User: What chemical problem does this site pose for a binder?

Model: The target is a Curtobacterium protein annotated as containing a siderophore-interacting protein C-terminal domain. The site combines a helix bearing alanines, tryptophans and glutamates with neighboring strands and loops, so a binder has to cover nonpolar surface while accommodating the charges around it. All structures and outcomes here are computed predictions, and none has been checked by experiment.

User: The starting design is an 80-residue minibinder, and each mutant is compared with the best design so far, the parent.

The target sequence is: MPYRCAMARTRRQPSERVLVAGSARDLPEIRRQLLELPDDAYGQVFVEVAVDEEVRILPAPPGVAVTWLVRSTRASRVATLAFADHGEVLAEAVTAWAGEWCVVGCEPCTSVWIGCAESAWVERARSVVQLELDDAGQHVEIGG

The starting binder is: RLYERVIKVLEELDPDADSLEPGVPRERTVESEDSRGDPVTLQIRYYRDDDGDIIYDVFVQFLNPNYPYPKAYLPFRRRR

Here is the predicted structure of the unmutated complex.
């Protein structure tokens, strides 16, 4: 029986909800993940770059917002740095995202991926986000 | 939390959304607050899809310039 002939299809599967975050070095992996998403996926992508000139086109489903985080325009918490450290802005972004969207009753993310693993800022944020996901009952392990 | 505020706003739109016709979307802009009490704007587009489900697409714009990702949109979708 052809799938389309089954007018008994009752309800569309829930859309995939994603968080994908990384640095410029993660772009090949981020691009690959976005290409694998169904067209009705929604969620957030954060990409941290050092300077505005590193921003580029990153195709994604229309429901997936892509936000570029440019370190050279942000002050660092480390007094000796001229601008935000590698991973510093990215860590702040994923932590803020988790604080607003990882709550009990929220539709769970189907995947969460946070790269930039070489950054101590991001490693600390990854632990915080995992705790928020766990506390929200979302049973999703952070990739990256 | 912002999620809970967004759900409340969408539930208030449910009676209006029940009258949606396929292909005739509606839009609303609603001011709200994040979990810190800082202002946000909810840009809501809602429509009835080809399967008869009601879709709410919500873009959240954070208005506090000190938010970690200022002017970022956080897309949110609800289907019923």
């Amino acid at each position: 029986m052809p799938y389309r002939c089954a007018m008994a299809r009752t309800r569309r599967q829930p859309s995939e909800r994603v968080l994908v975050a990384g640095s410029a070095r993660d772009l090949p992996e981020i691009r690959r993940q976005l290409l694998e998403l169904p067209d009705d996926a929604y969620g957030q992508v954060f990409v941290e770059v050092a300077v505005d000139e590193e921003v580029r086109i990153l195709p994604a489903p229309p429901g997936v917002a892509v936000t570029w985080l440019v370190r050279s325009t942000r002050a660092s918490r480390v007094a000796t740095l001229a601008f935000a450290d590698h991973g510093e802005v990215l860590a702040e972004a994923v932590t803020a995202w988790a604080g607003e969207w990882c709550v009990v009753g929220c539709e769970p993310c189907t995947s969460v991926w946070i790269g930039c693993a070489e950054s101590a800022w991001v490693e600390r944020a990854r632990s915080v986000v995992q705790l928020e996901l766990d506390d929200a009952g979302q049973h999703v392990e952070i990739g990256g | 939390r912002l999620y809970e505020r967004v759900i409340k706003v969408l539930e208030e739109l449910d009676p209006d959304a029940d009258s949606l016709e396929p292909g005739v979307p509606r839009e609303r802009t609603v001011e709200s607050e994040d979990s810190r009490g800082d202002p946000v704007t909810l840009q809501i587009r809602y429509y009835r899809d080809d399967d008869g489900d009601i879709i709410y697409d919500v873009f959240v714009q954070f208005l506090n310039p000190n938010y970690p990702y200022p002017k970022a949109y956080l897309p949110f979708r609800r289907r019923r």

What happens with R1→M and Y3→H together in the binder?

Model: This mutant is a far better predicted binder and becomes the parent. R1, at the binder's tip, lay against target G99 and V103, with a hydrogen bond to the G99 backbone and a salt bridge to E132. M1 keeps only V103. In the first helix, H3 retains the tyrosine's contacts with target W101, V103 and C106 but loses its hydrogen bond to the G105 backbone. The binder shifts, bringing its I7, L10 and D14 against the target's own Y3. Smaller, less charged side chains may fit this nonpolar patch better, though neither mutation can be credited alone.

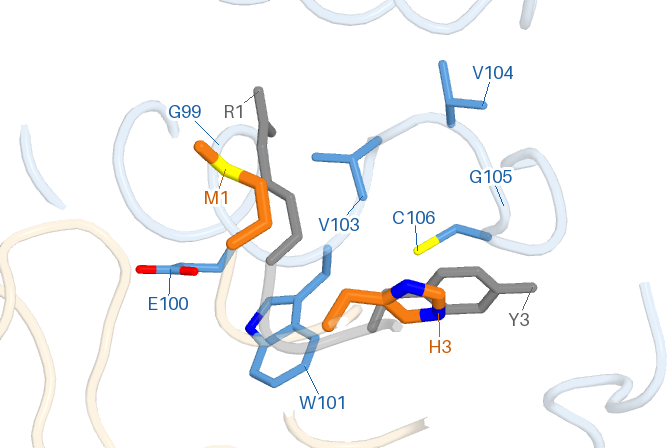
R1→M and Y3→H near target G99, W101, V103 and C106, with old side chains gray, new ones orange and target residues blue. Only one of the repeated predictions is pictured each time, with dashes for its possible hydrogen bonds; the text goes by what most predictions agree on, which may be fewer bonds.

User: What about M1→K?

Model: It is predicted to diminish binding greatly. Methionine rests on target V103, whereas lysine finds no lasting partner, and the binder moves, losing its helix contacts with target Y3. A charged tip probably suits the valine less well than an uncharged one.

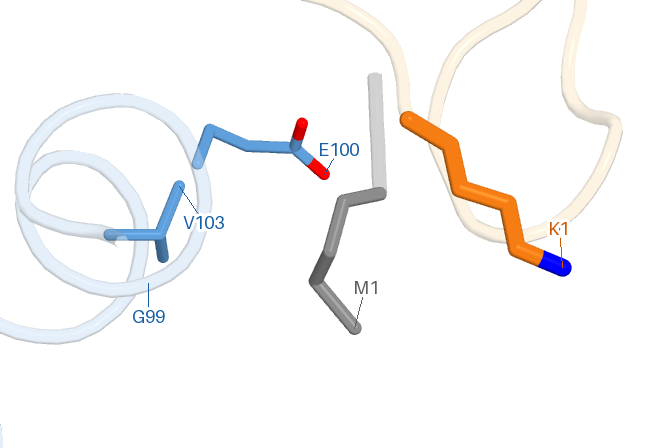
M1→K beside target G99, E100 and V103.

User: And D34→N with D57→R?

Model: The pair makes a much poorer predicted binder. In the first strand, D34 sits near the like-charged target E100, and asparagine replaces that repulsion with a hydrogen bond. Position 57, in the third strand, has no steady target contact with either side chain. Yet the binder shifts, losing M1's contact with target V103 and L2's backbone hydrogen bond to E100. The local gain does not explain the result, and either mutation could be responsible.

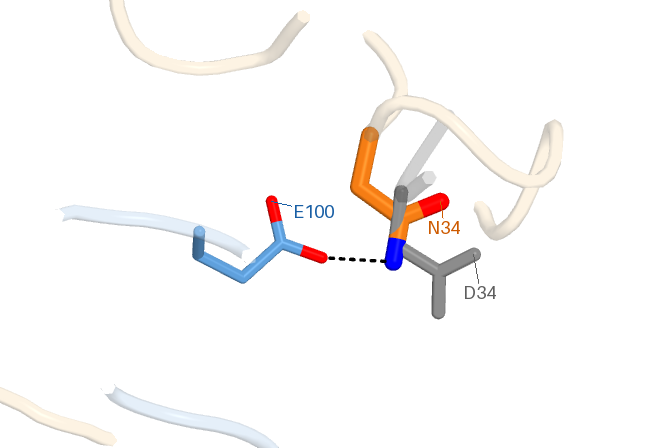
D34→N next to target E100.

User: How does D14→F fare?

Model: Predicted binding falls sharply. D14, in the first helix, touches and hydrogen-bonds to target Y3. Phenylalanine cannot make that bond and adds nonpolar bulk, either of which might matter. The mutant has no reliably predicted placement, so its contacts are unknown.

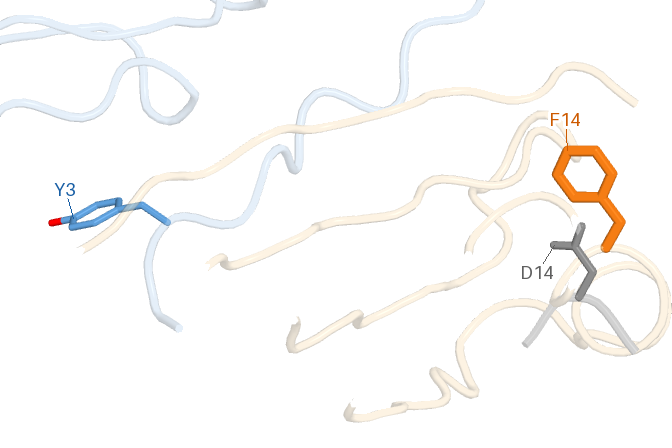
D14→F by target Y3.

User: What does Y69→Q do?

Model: The result is a far poorer predicted binder. From a binder loop, Y69 reaches target F46, A93, A96 and W97 and hydrogen-bonds to W101. With glutamine, the complex cannot be modelled with confidence. A polar amide is plausibly a bad match for these aromatic rings and methyl groups.

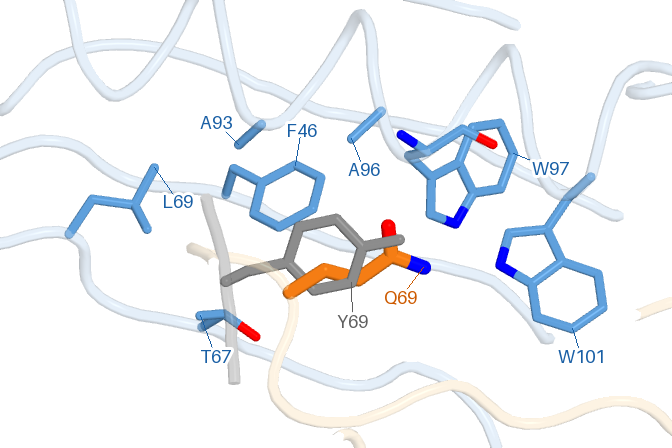
Y69→Q among target F46, A93, A96, W97 and W101.

User: Suppose P68→E comes with F76→G.

Model: Together they are predicted to diminish binding severely, and the binder's position becomes uncertain. The loop residue P68 lies on target E92, A93 and A96, with a backbone hydrogen bond to R74. F76, in the fourth strand, touches target Y3 and C5. Glutamate could repel E92, while glycine removes a ring and may loosen the strand, but the two effects cannot be separated.

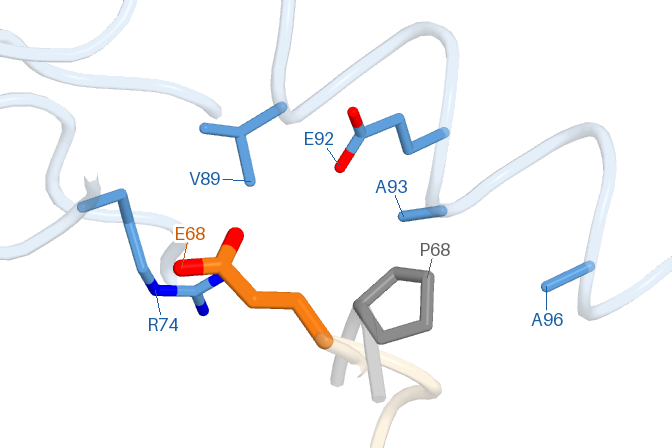
P68→E near target R74, E92, A93 and A96, with the mutant laid onto the parent's pose.

User: And V6→A with P68→K?

Model: This is a much poorer predicted binder, with no dependable binding arrangement. V6, in the first helix, touches target W101, and alanine offers less surface to cover it. Lysine could in principle pair with target E92, but it lacks the proline ring that stiffens the loop. Either loss might account for the outcome.

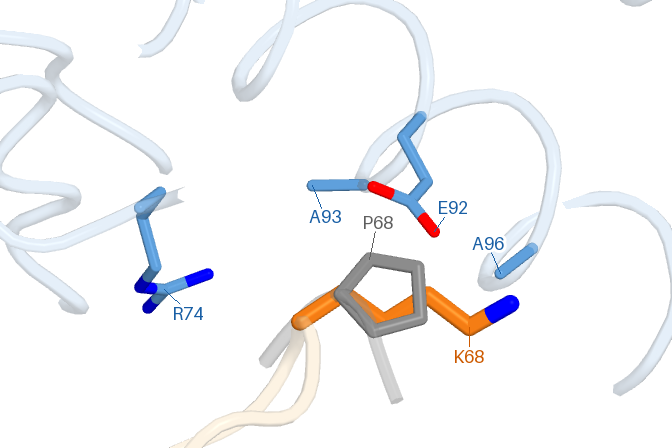
P68→K facing target R74, E92, A93 and A96.

User: What comes of D57→Y plus P68→Y?

Model: Predicted binding drops steeply, and the mutant has no convincing placement. D57 has no regular target partner, while tyrosine at 68 puts a large ring where compact proline meets the target helix. All the proline replacements fare badly, which suggests its shape matters, although each comes with another mutation.

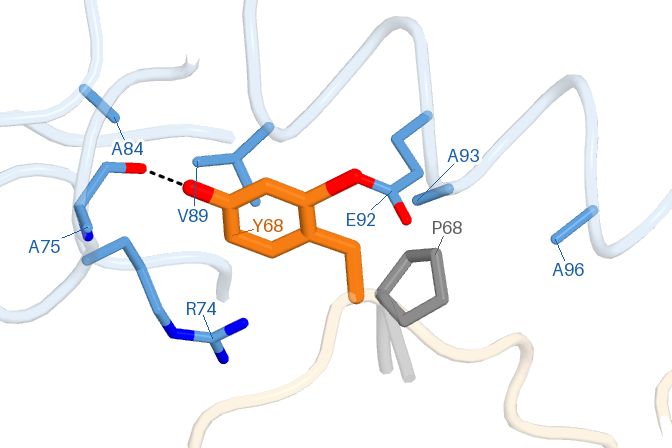
P68→Y near target R74, V89, E92, A93 and A96.

User: How about H3→F with I54→Y?

Model: They yield a far poorer predicted binder whose position on the target is unresolved. H3 fits against target W101, V103 and C106, and phenylalanine is larger and lacks its polar nitrogens. I54, in the third strand, makes no steady target contact, but changing it could affect the binder's fold, so the cause stays open.

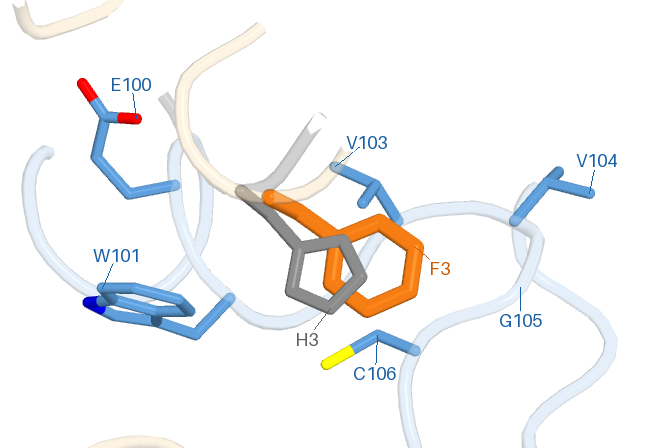
H3→F beside target W101, V103 and C106.

User: What is the effect of L2→M?

Model: It is predicted to diminish binding substantially. L2, at the start of the first helix, touches target E100 and W101 and hydrogen-bonds to E100 through its backbone. Methionine keeps both contacts but not the bond, and the binder shifts so that I7, L10 and D14 leave target Y3. Leucine's branched shape may seat the helix better than a flexible chain does.

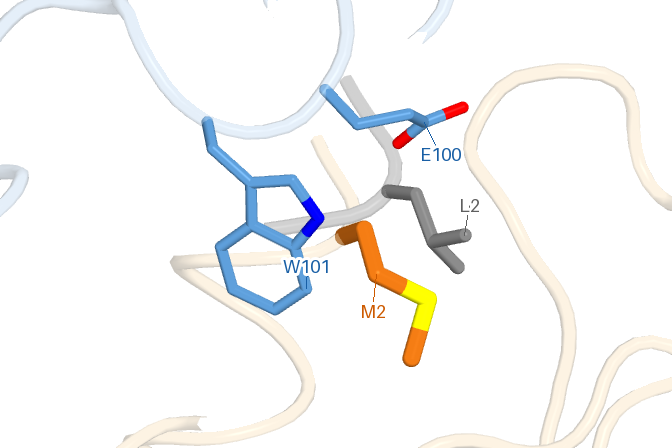
L2→M against target E100 and W101.

User: And Y73→S?

Model: The serine mutant is a much poorer predicted binder. Y73, in the fourth strand, lies on target G63, whereas serine only grazes Q44, A65 and W97 in a shifted complex. Binder D49 and D51 gain salt bridges to target R12, but M1 loses V103. A broad ring probably covers the exposed backbone at a glycine in a way serine cannot.

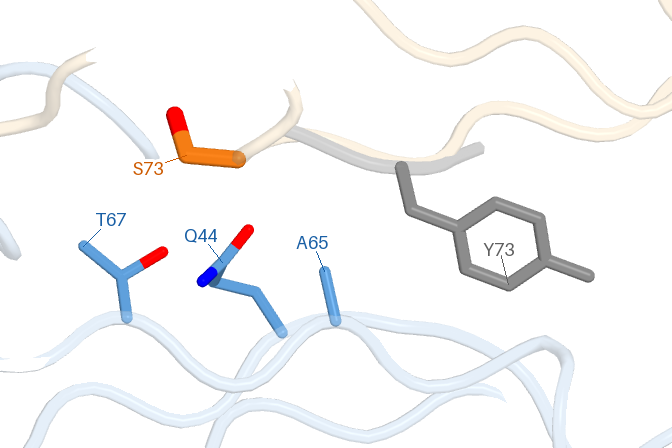
Y73→S near target Q44, A65 and T67, with the old binder laid onto the new pose.

User: What happens with Y69→M?

Model: Predicted binding is essentially unchanged, and the parent stays. Methionine keeps the contacts with target F46 and W97, gives up A93, A96 and the hydrogen bond to W101, and touches Q44, E100 and W101. Elsewhere, binder F62 gains contacts with E100 and W101, while L2 and P68 lose their backbone hydrogen bonds. Set beside glutamine, this suggests position 69 needs nonpolar bulk more than a hydroxyl or a ring.

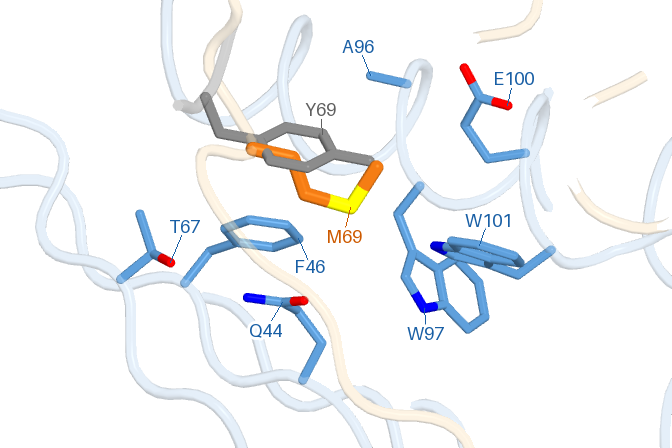
Y69→M among target Q44, F46, W97, E100 and W101.

User: What about H3→L and A72→M?

Model: The combination is predicted to diminish binding greatly, leaving no trustworthy model of the complex. Leucine replaces the flat, polar ring that meets target W101, V103 and C106. A72, in the fourth strand, just brushes W101, so methionine might crowd it. Neither explanation is tested alone.

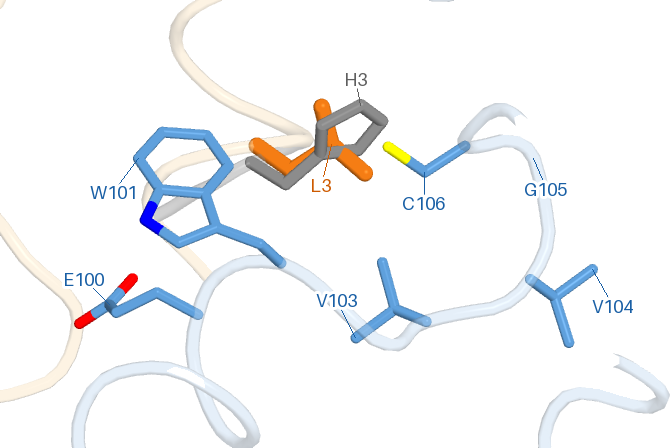
H3→L by target W101, V103 and C106.

User: How does F76→I turn out?

Model: It gives a far poorer predicted binder. Phenylalanine touches target Y3 and C5, while isoleucine meets W101 instead as the binder moves. L2 loses its backbone hydrogen bond to target E100, and new salt bridges to R12 do not compensate. The ring may help set how this strand lies, consistent with the poor showing of the mutant containing glycine here.

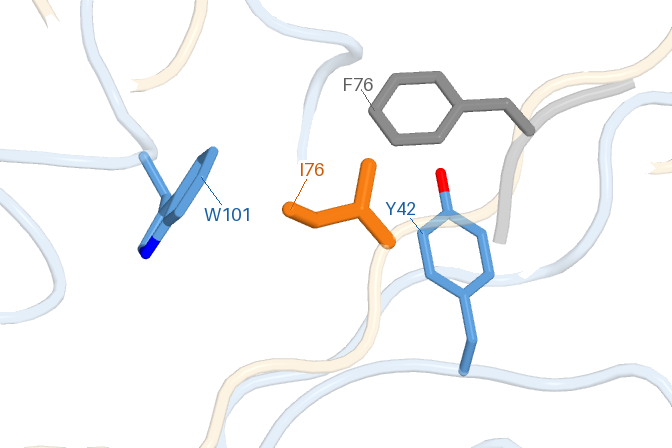
F76→I near target Y42 and W101, with the old binder laid onto the new pose.

User: And L2→F?

Model: Predicted binding is much weaker. Phenylalanine still touches target W101 but loses both of leucine's interactions with E100, and the shifted helix leaves target Y3. Since methionine also fares badly, nonpolar character alone seems insufficient here, and leucine's shape is the likelier requirement.

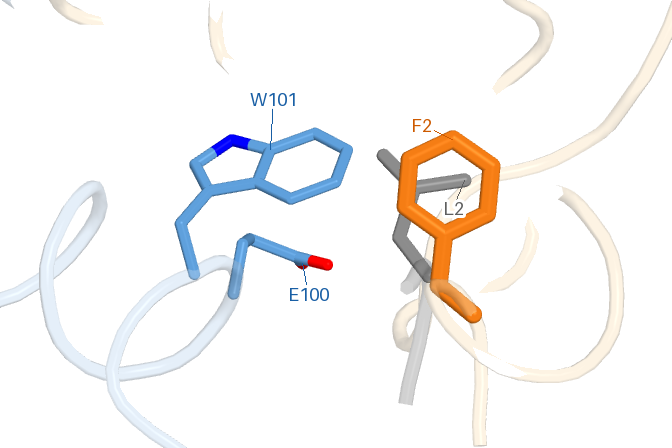
L2→F beside target E100 and W101.

User: What does R78→A do?

Model: It is predicted to diminish binding by a wide margin. R78, in the fourth strand, lies against target Y3, while alanine has no stable partner. The binder shifts, with Y67 and P68 losing target A96 and Y69 losing its hydrogen bond to W101. The long side chain may help hold an orientation that suits this distant loop.

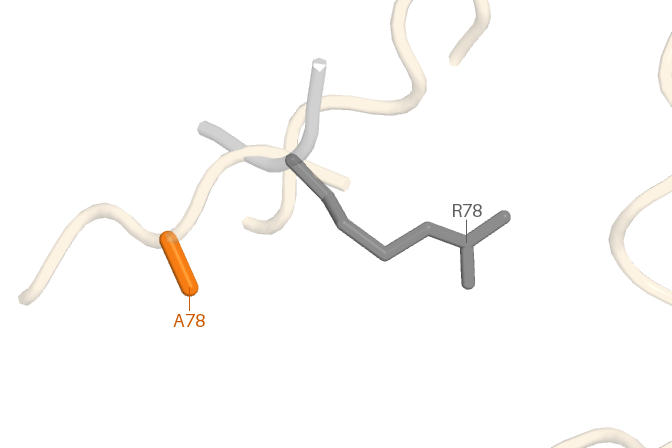
R78→A with the old binder laid onto the new pose and no target residue close enough to be drawn.

User: And P75→S?

Model: This mutant is a better predicted binder and becomes the parent. P75, in the fourth strand, touches target C5, A6, M7 and Y42, with a backbone-to-backbone hydrogen bond to A6. Serine keeps only Y42. The binder resettles, losing the contacts of L10, D14 and Y56 with target Y3, while P70, K71 and Y73 gain target T67, A65 and V64, respectively. Proline restricts a strand's backbone, so serine may let this one lie more closely along the target's strand.

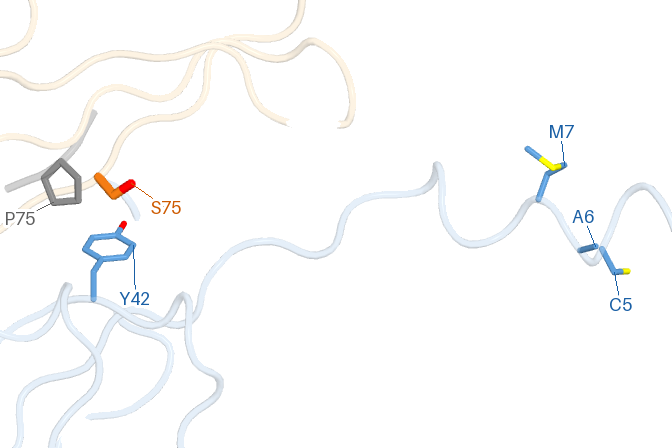
P75→S near target C5, A6, M7 and Y42.

User: Which design is best overall?

Model: The one carrying R1→M, Y3→H and P75→S. It is a far better predicted binder than the start, and its interface is modelled with confidence.

Its sequence is: MLHERVIKVLEELDPDADSLEPGVPRERTVESEDSRGDPVTLQIRYYRDDDGDIIYDVFVQFLNPNYPYPKAYLSFRRRR

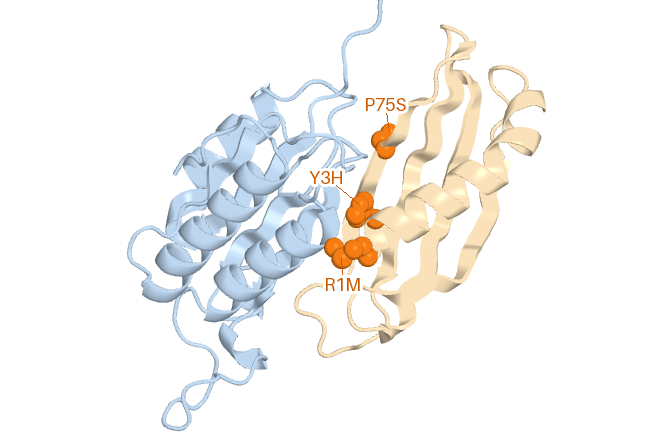
The whole final complex, with the target pale blue, the binder pale orange and the side chains that differ from the start as orange spheres.

User: So what does this target want from a binder?

Model: The predictions favor surrounding target W101 with nonpolar side chains, here binder L2, V6, V60, A72 and L74, together with H3. They prefer leucine at 2 and methionine over lysine at 1, against target V103. Histidine at 3 and proline at 68, on the target helix, are worth keeping, though neither is tested alone. Position 69 needs a sizeable, mostly nonpolar side chain for target F46 and W97, with tyrosine and methionine about equal. Along the fourth strand, the predictions favor tyrosine at 73 over target G63 to A65, and serine rather than proline at 75.

They also argue for retaining D14, F76 and R78, even though these make no steady target contact in the final model. The changes to avoid are a polar amide at 69, a lysine at the tip, reshaping L2 and trimming Y73. Extra salt bridges to target R12 are no reliable guide, since they appear in several much poorer predicted binders.